User: The target is a coiled-coil protein from Entamoeba histolytica: MVGLSKADVRRTFKTYAMGKNVITVDDAYEMFRDMDDGFKKTIDEFKVDFEQFDENKDEVLDVEEVWKLYKHYYPDEEY

The starting antibody Fv, with heavy (HC) and light (LC) chains each numbered sequentially, is: VH: QVQLQESGAEVMKPGASVKISCKATGYTYTFLGAEWMKQRPGGGLEYIGEINDKKGESYYNEKFKGKATFTADTSSNTAYMQLSSLTSEDSAVYYCARTFIQVDYWGQGTTLTVSS VL: DIELTQSPATLSVTPGDSVSLSCRASQSVEDDLHWYQQKSHEPPRLLIKYMNERESGIPSRFSGSGSGTDFTLSINSVETEDFGMYFCGQDYDYLTTFGGGTKLEIK

In silico complex, binder last:
């Protein structure tokens, strides 16, 4: 399901964060696969992309970084 | 269509334990999580916590640590909440809810009455 | 814990009236404020997410507005099916809390 709003992505992020404000690469991978049935990246390919948005290199992303990663995969959408 | 079916109403004595179930049907995606809420007479809503059955992780509101325990059975798509050491303060309607990306689903509620 | 204070506790209106329900947070929750409707003997239903985004299937007569600590749910031309309880909820700090509710009842 692509073309999600920022609110939809934030809501999904919170489901995976489980009371934290960041998610790991493994959690993010499962999140993106759940958001898009046609998501074709392997975990290794996804990790490369994930790391580009991990600005402080702590191997987690916050919700704003996840939103930027989402827009990276689905550019030119109305947001 | 996704439906959440909670177990039936319970009448319990103080000191007992009860286990409430929340079964999802019509679900075709990965289970994203189950949240639990308490609603007392008078309408006040409280968040108890949540479980992610895929990760096997639970998060509890501090008020409910030691009172509530979450488990799940992925093969039956069912989440459980156990309430222990029941008192009259536990009398309430308990809801499960599950987030599916663009839609929230809520169970019908389980009424718990704790009386002597 | 972030406290949400809803007012008024009860609104008595005639179908066709327009109403506003208030929710005030004890500290800023940015736009992480959500509105729920609960009819008698039913579970809550999400109406508005993130301050002003209608959930799928919610009629356009429902709208949300606000800022940081002050939030409003507006119902334009109340219909008979709209009577019931309305709650605000926040999850800004990842510990969800709810307001005490506003009862919308027929005058």
């Amino acid at each position: 399901m692509v073309g999600l709003s920022k609110a939809d992505v934030r809501r999904t992020f919170k489901t995976y964060a489980m009371g934290k404000n960041v998610i790991t690469v493994d959690d993010a991978y499962e999140m993106f696969r759940d958001m898009d049935d046609g998501f074709k990246k392997t975990i290794d390919e996804f990790k490369v992309d994930f790391e580009q948005f991990d600005e402080n290199k702590d191997e987690v992303l916050d919700v704003e970084e996840v939103w930027k990663l989402y827009k990276h995969y689905y550019p030119d959408e109305e947001y | 269509q996704v439906q959440l079916q909670e177990s039936g109403a319970e009448v319990m004595k103080p000191g007992a334990s009860v286990k409430i179930s929340c079964k999802a049907t019509g679900y075709t995606y990965t289970f994203l999580g189950a949240e639990w809420m308490k609603q007392r007479p008078g309408g006040g809503l409280e968040y108890i916590g949540e479980i992610n059955d895929k990760k096997g992780e639970s998060y509890y509101n501090e008020k409910f640590k030691g009172k509530a325990t979450f488990t799940a059975d992925t093969s039956s798509n069912t989440a459980y909440m156990q309430l222990s050491s029941l008192t009259s303060e536990d009398s309430a309607v308990y809801y499960c809810a599950r987030t599916f990306i663009q839609v929230d689903y809520w169970g019908q509620g389980t009424t718990l009455t704790v009386s002597s | 814990d972030i406290e949400l204070t809803q007012s008024p506790a009860t609104l008595s209106v005639t179908p066709g009236d327009s109403v506003s329900l208030s929710c005030r947070a004890s500290q800023s929750v940015e736009d992480d404020l959500h509105w729920y409707q609960q009819k008698s003997h039913e579970p809550p239903r999400l109406l508005i997410k993130y301050m002003n985004e209608r959930e799928s299937g919610i009629p356009s007569r429902f709208s949300g507005s606000g800022s940081g600590t002050d939030f409003t749910l507006s119902i334009n031309s109340v219909e008979t099916e709209d009577f019931g309880m309305y709650f605000c909820g926040q999850d800004y700090d990842y510990l969800t809390t709810f307001g005490g509710g506003t009862k919308l009842e027929i005058k």

Expert: All structures and outcomes here are predictions, untested by experiment.

User: Tell me if HC N52->P, HC I101->F and LC Y94->R compromise binding.

Expert: HC N52 touches target M18, HC I101 meets target L4, R11 and M35, and LC Y94 lies against target K14 and G19 to N21. Yes, predicted binding is severely compromised. No reliable pose emerges to explain why, and the starting design remains the template.

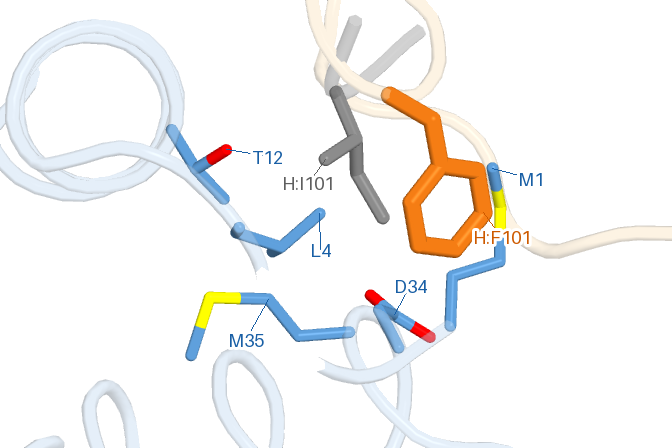
HC I101->F is overlaid on the earlier pose near target M1, L4, T12, D34 and M35, with the old side chain gray, the new orange and the target blue. Only one of the repeated predictions is pictured each time, with dashes for its possible hydrogen bonds; the text counts only contacts that most of the models share.

User: Do LC D31->Q, D32->A and E55->Y make this a weaker binder?

Expert: The original acids form salt bridges with target R10, K14 and R11. No, predicted binding is about the same, and the template stays. All three positions lose their contacts, though a new hydrogen bond from LC T96 to target K14 may compensate.

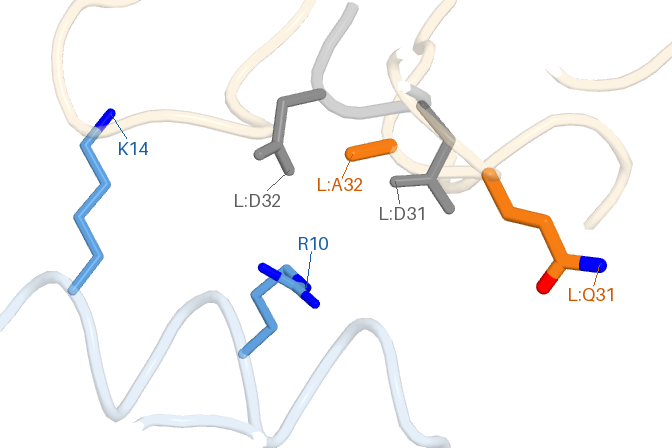
LC D31->Q and D32->A appear with target R10 and K14.

User: Where does the HC V103->E, LC K49->D and LC E53->F variant land relative to the template?

Expert: LC K49 touches target A7 and pairs with D8, but sits near the target's positive R11; the other two only graze the target. The variant is predicted above the template and replaces it. LC D49 pairs with target R11, LC F53 rests on target A7, and HC E103 stays marginal. Turning repulsion into attraction plausibly helps, though no substitution is isolated.

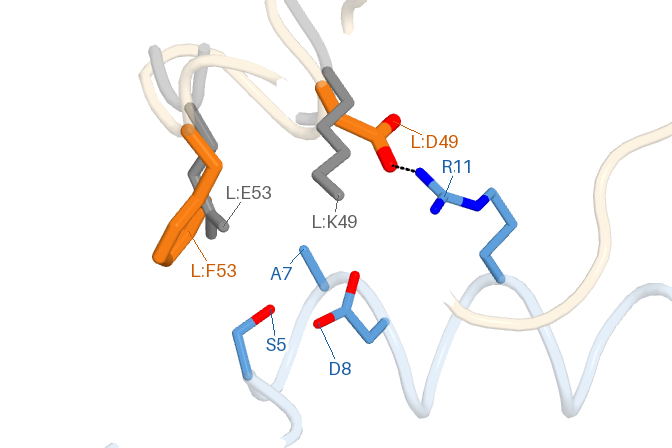
LC K49->D and E53->F appear with target S5, A7, D8 and R11.

User: Tell me if HC Y59->R compromises binding.

Expert: The tyrosine lies against target M18 and G19. Predicted binding strengthens, so the substitution is kept. Arginine touches the same residues, leaving the gain without an obvious explanation.

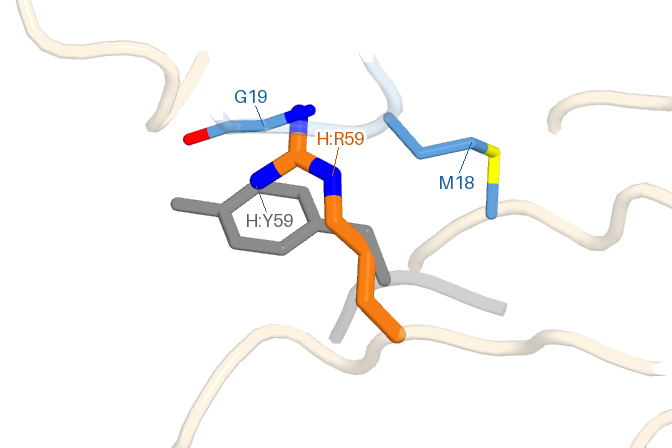
HC Y59->R appears with target M18 and G19.

User: Does HC E50->H make this a weaker binder?

Expert: The glutamate touches target M18. Yes, much weaker in the prediction. Histidine keeps that contact, but LC E55 loses its bridge to target R11. The lost negative charge may matter with target K14 nearby.

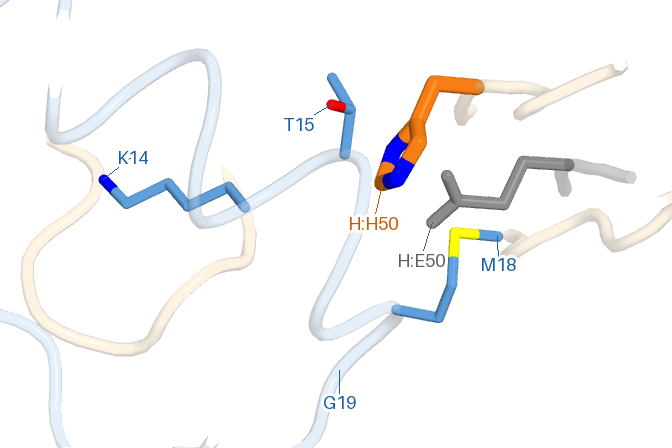
HC E50->H appears with target K14, T15, M18 and G19.

User: Where does the HC Y29->F, N52->T and I101->V variant land?

Expert: HC Y29 touches target D34, HC N52 target M18, and HC I101 target L4, R11, T12, D34 and M35. It is predicted below the template. HC F29 disengages and the shorter valine misses target T12 and D34, so reduced packing may be responsible.

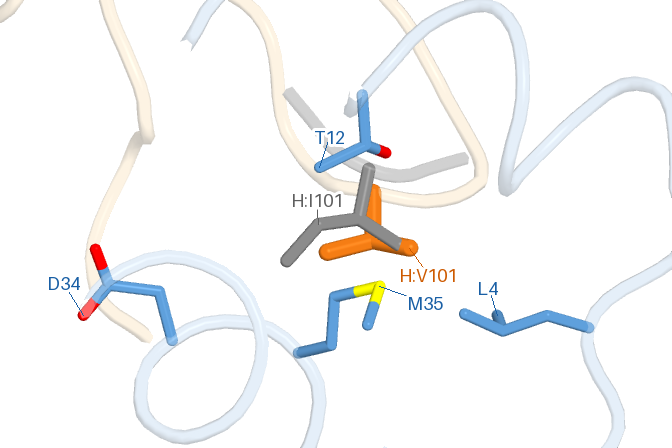
HC I101->V appears with target L4, T12, D34 and M35.

User: Tell me if LC D31->S and Y94->G compromise binding.

Expert: The aspartate pairs with target R10, and the tyrosine covers target G19 to N21. They don't; predicted binding strengthens, and both join the template. Those contacts largely vanish, while HC F100 gains target T12 and Y16, and HC K55 also settles against Y16. Trimming the LC may let the HC sit closer.

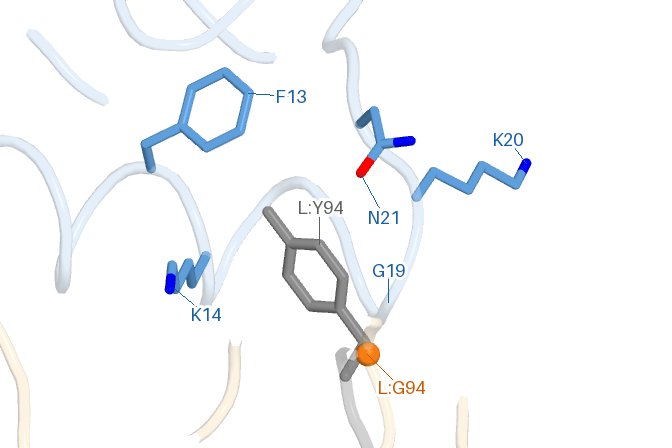
LC Y94->G appears with target F13, K14 and G19 to N21.

User: Does LC D91->W make this a weaker binder?

Expert: The aspartate holds target K14 through a salt bridge, packing and a backbone hydrogen bond. Yes, it is predicted to be far weaker. Tryptophan leans on target R10 and K14 but cannot balance their charge, a likely cost, and HC N52 and K54 lose polar contacts too.

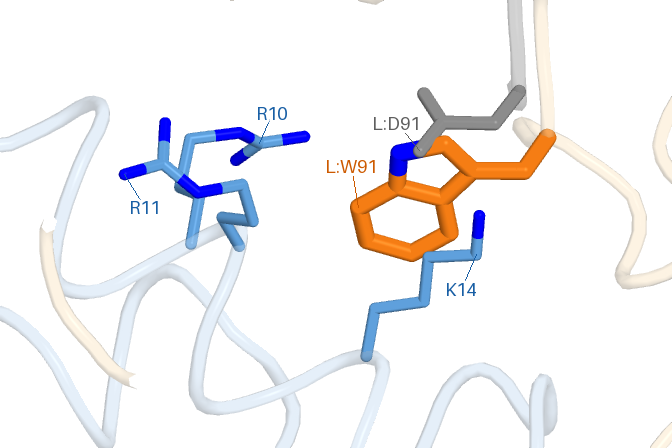
LC D91->W appears with target R10, R11 and K14.

User: Where does the HC T30->K and N52->H variant land?

Expert: HC T30 has no stable contact, while HC N52 hydrogen-bonds to the target's T15 backbone and touches M18. The prediction puts it below the template. Lysine pairs with target D37, and histidine meets target T15, Y16 and M18. Losing the backbone bond, and HC K54's bond to target Y16, may outweigh those additions.

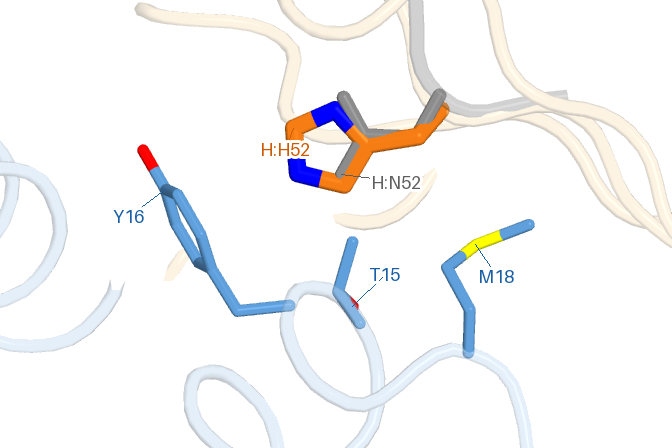
HC N52->H appears with target T15, Y16 and M18.

User: Tell me if HC K54->H compromises binding.

Expert: The lysine bridges target E30 and D34 and hydrogen-bonds to Y16. Yes, predicted binding suffers greatly. Histidine only brushes target E30, probably lacking the reach and charge this acidic patch favors.

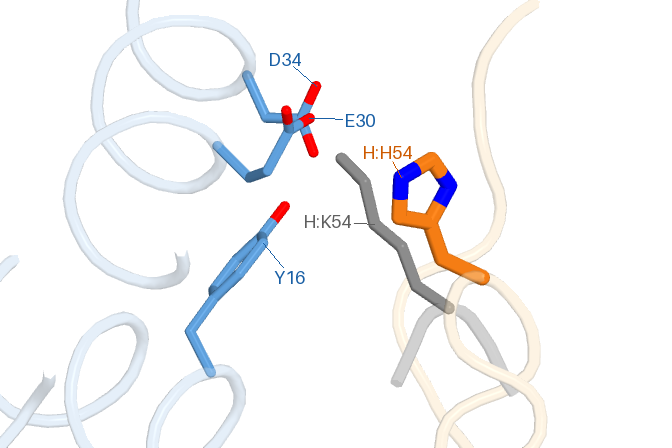
HC K54->H appears with target Y16, E30 and D34.

User: Do HC I101->V, LC D49->K and LC F53->E make this a weaker binder?

Expert: HC I101 contacts target L4, R11, T12, D34 and M35, LC D49 pairs with target R11, and LC F53 covers target S5 and A7. Yes, far weaker, as modelled. Valine's packing shrinks to target L4. LC K49 pairs with target D8 but nears R11, while LC E53 bonds to target S5 but nears D8. Lost packing and like charges probably both contribute.

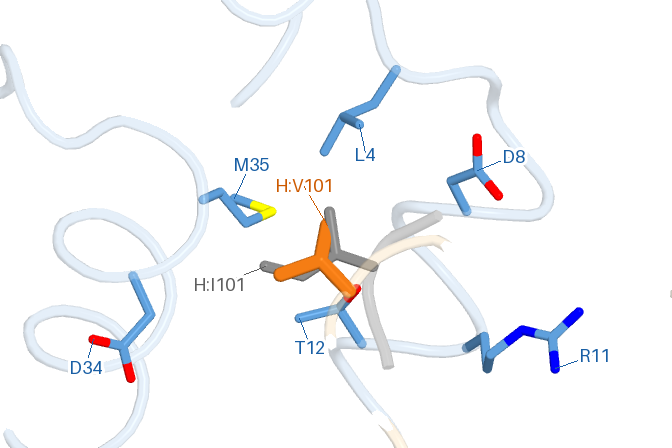
HC I101->V appears with target L4, D8, R11, T12, D34 and M35.

User: Where does the HC N52->H, HC Q102->I and LC D49->K variant land?

Expert: The originals make polar contacts with target T15, D8 and R11, respectively. It is predicted far below the template. Histidine and isoleucine offer only packing, and lysine switches to target D8. Losing the three original bonds is the likely cost.

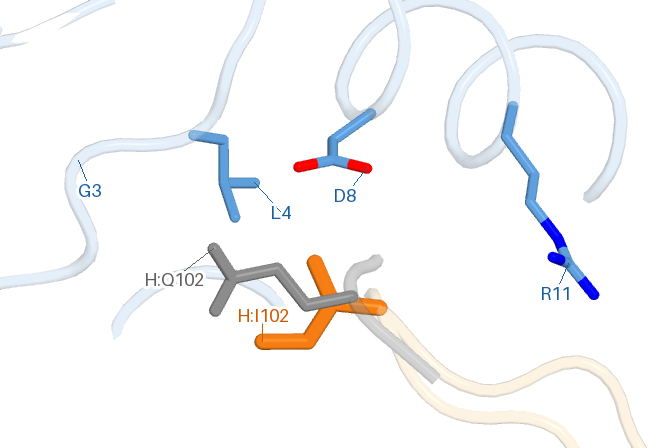
HC Q102->I appears with target G3, L4, D8 and R11.

User: Tell me if LC S31->E compromises binding.

Expert: The serine has no lasting target contact. No, predicted binding is intact, and the template keeps serine. Glutamate finds no partner either, suggesting this position contributes little.

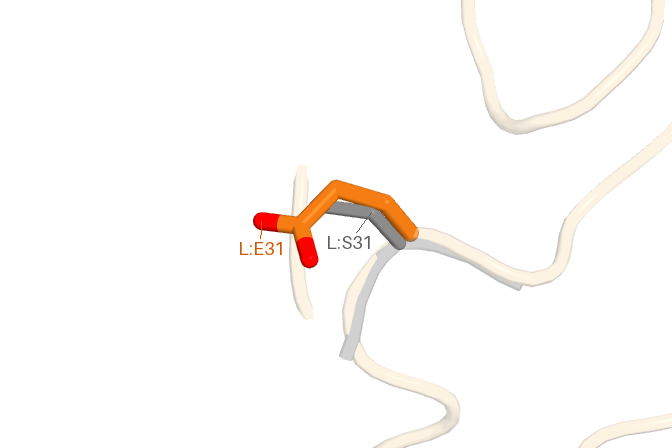
LC S31->E appears with no target residue close enough to draw.

User: Do HC N52->H and S58->T make this a weaker binder?

Expert: The asparagine bonds to the target's T15 backbone, and the serine grazes target M18. Yes, weaker by prediction. Threonine remains peripheral, while histidine touches target Y16 and M18 without the backbone bond. Its bulk may also disturb HC K54, which loses its bonds to target Y16 and D34.

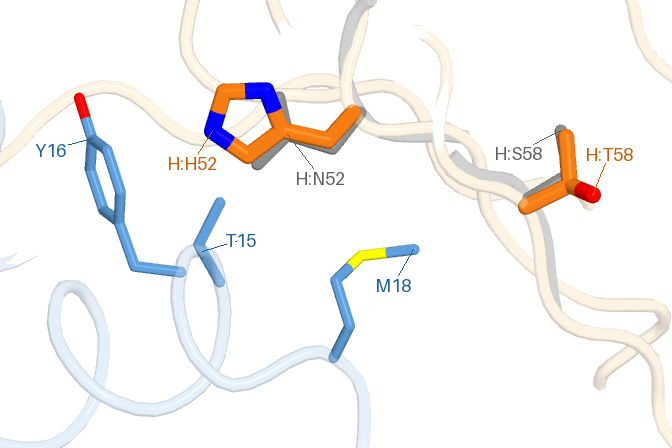
HC N52->H and S58->T appear with target T15, Y16 and M18.

User: Where does the HC R59->Y, LC D49->K and LC F53->E variant land?

Expert: HC R59 now hydrogen-bonds to the target's M18 backbone, LC D49 pairs with target R11, and LC F53 covers target S5 and A7. It lands far below the template in the prediction. Tyrosine keeps only the packing, lysine turns to target D8, and glutamate bonds to target S5. This probably undoes the gains of the third and fourth steps.

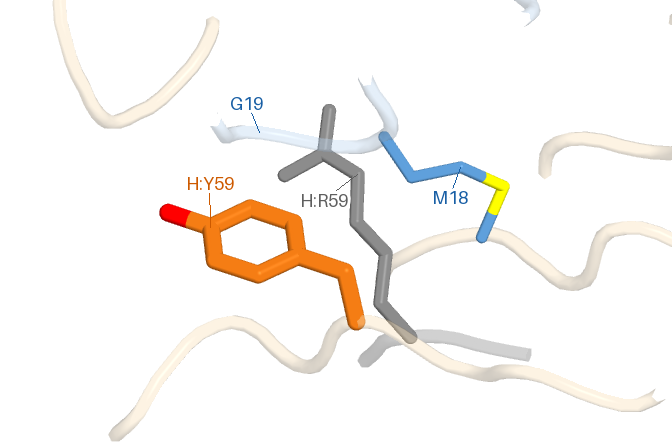
HC R59->Y appears with target M18 and G19.

User: Tell me if LC F53->L compromises binding.

Expert: The ring spans target S5 and A7. Yes, predicted binding is compromised. Leucine reaches only A7, and LC D91 loses its salt bridge to target K14. A broad ring seems to cover these small residues better.

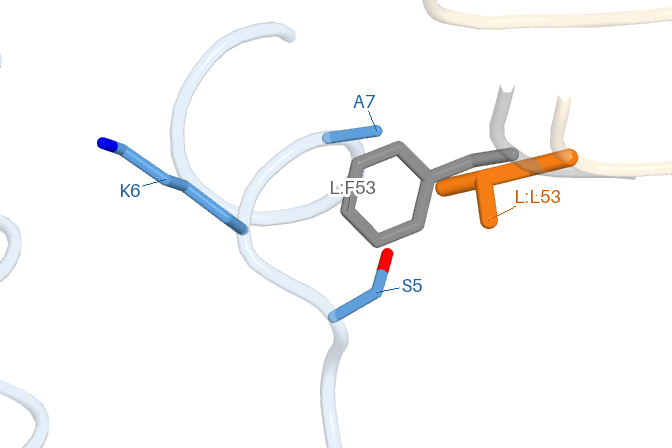
LC F53->L appears with target S5, K6 and A7.

User: Does HC K54->N make this a weaker binder?

Expert: The lysine engages target Y16, E30 and D34. Yes, it is expected to be much weaker. Short, neutral asparagine only skims Y16 and D34, again suggesting that these target acids need a long, positive partner.

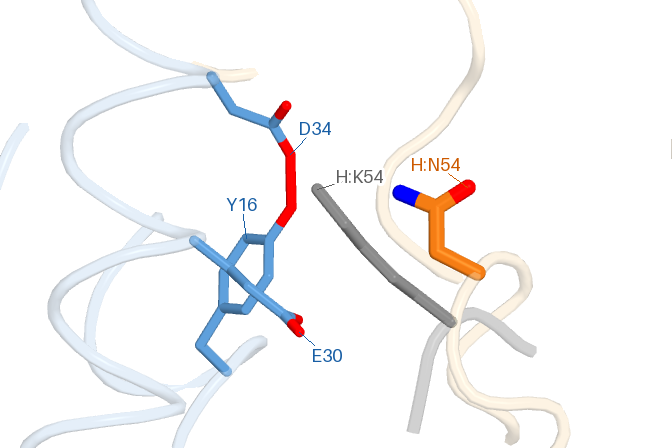
HC K54->N appears with target Y16, E30 and D34.

User: Which design is best overall, and what does this target want?

Expert: The best is the template from the seventh step: VH: QVQLQESGAEVMKPGASVKISCKATGYTYTFLGAEWMKQRPGGGLEYIGEINDKKGESRYNEKFKGKATFTADTSSNTAYMQLSSLTSEDSAVYYCARTFIQEDYWGQGTTLTVSS VL: DIELTQSPATLSVTPGDSVSLSCRASQSVESDLHWYQQKSHEPPRLLIDYMNFRESGIPSRFSGSGSGTDFTLSINSVETEDFGMYFCGQDYDGLTTFGGGTKLEIK

It carries HC Y59->R and V103->E with LC D31->S, K49->D, E53->F and Y94->G. It is predicted to bind far better than the start, with moderate confidence in the interface.

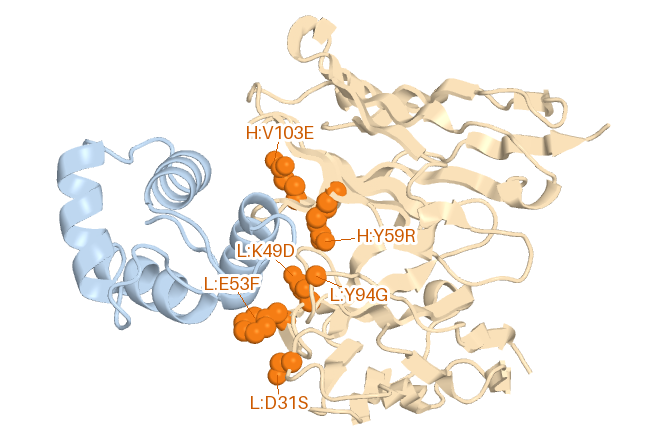
The final complex shows the target pale blue, the binder pale orange and the substituted side chains as orange spheres.

The predictions favor matching charges on two patches: acids at LC 49 and 91 for target R11 and K14, and lysine at HC 54 for target E30 and D34. Single substitutions also support glutamate at HC 50 and arginine at HC 59 beside target M18, and phenylalanine at LC 53 over target S5 and A7.

Combined steps suggest, less firmly, keeping the hydrogen bonds of HC N52 and Q102, isoleucine at HC 101 against target L4 and M35, and a small residue at LC 94. The predictions argue against lysine at LC 49, tryptophan at LC 91, histidine at HC 50 or 52, and shorter, uncharged side chains at HC 54.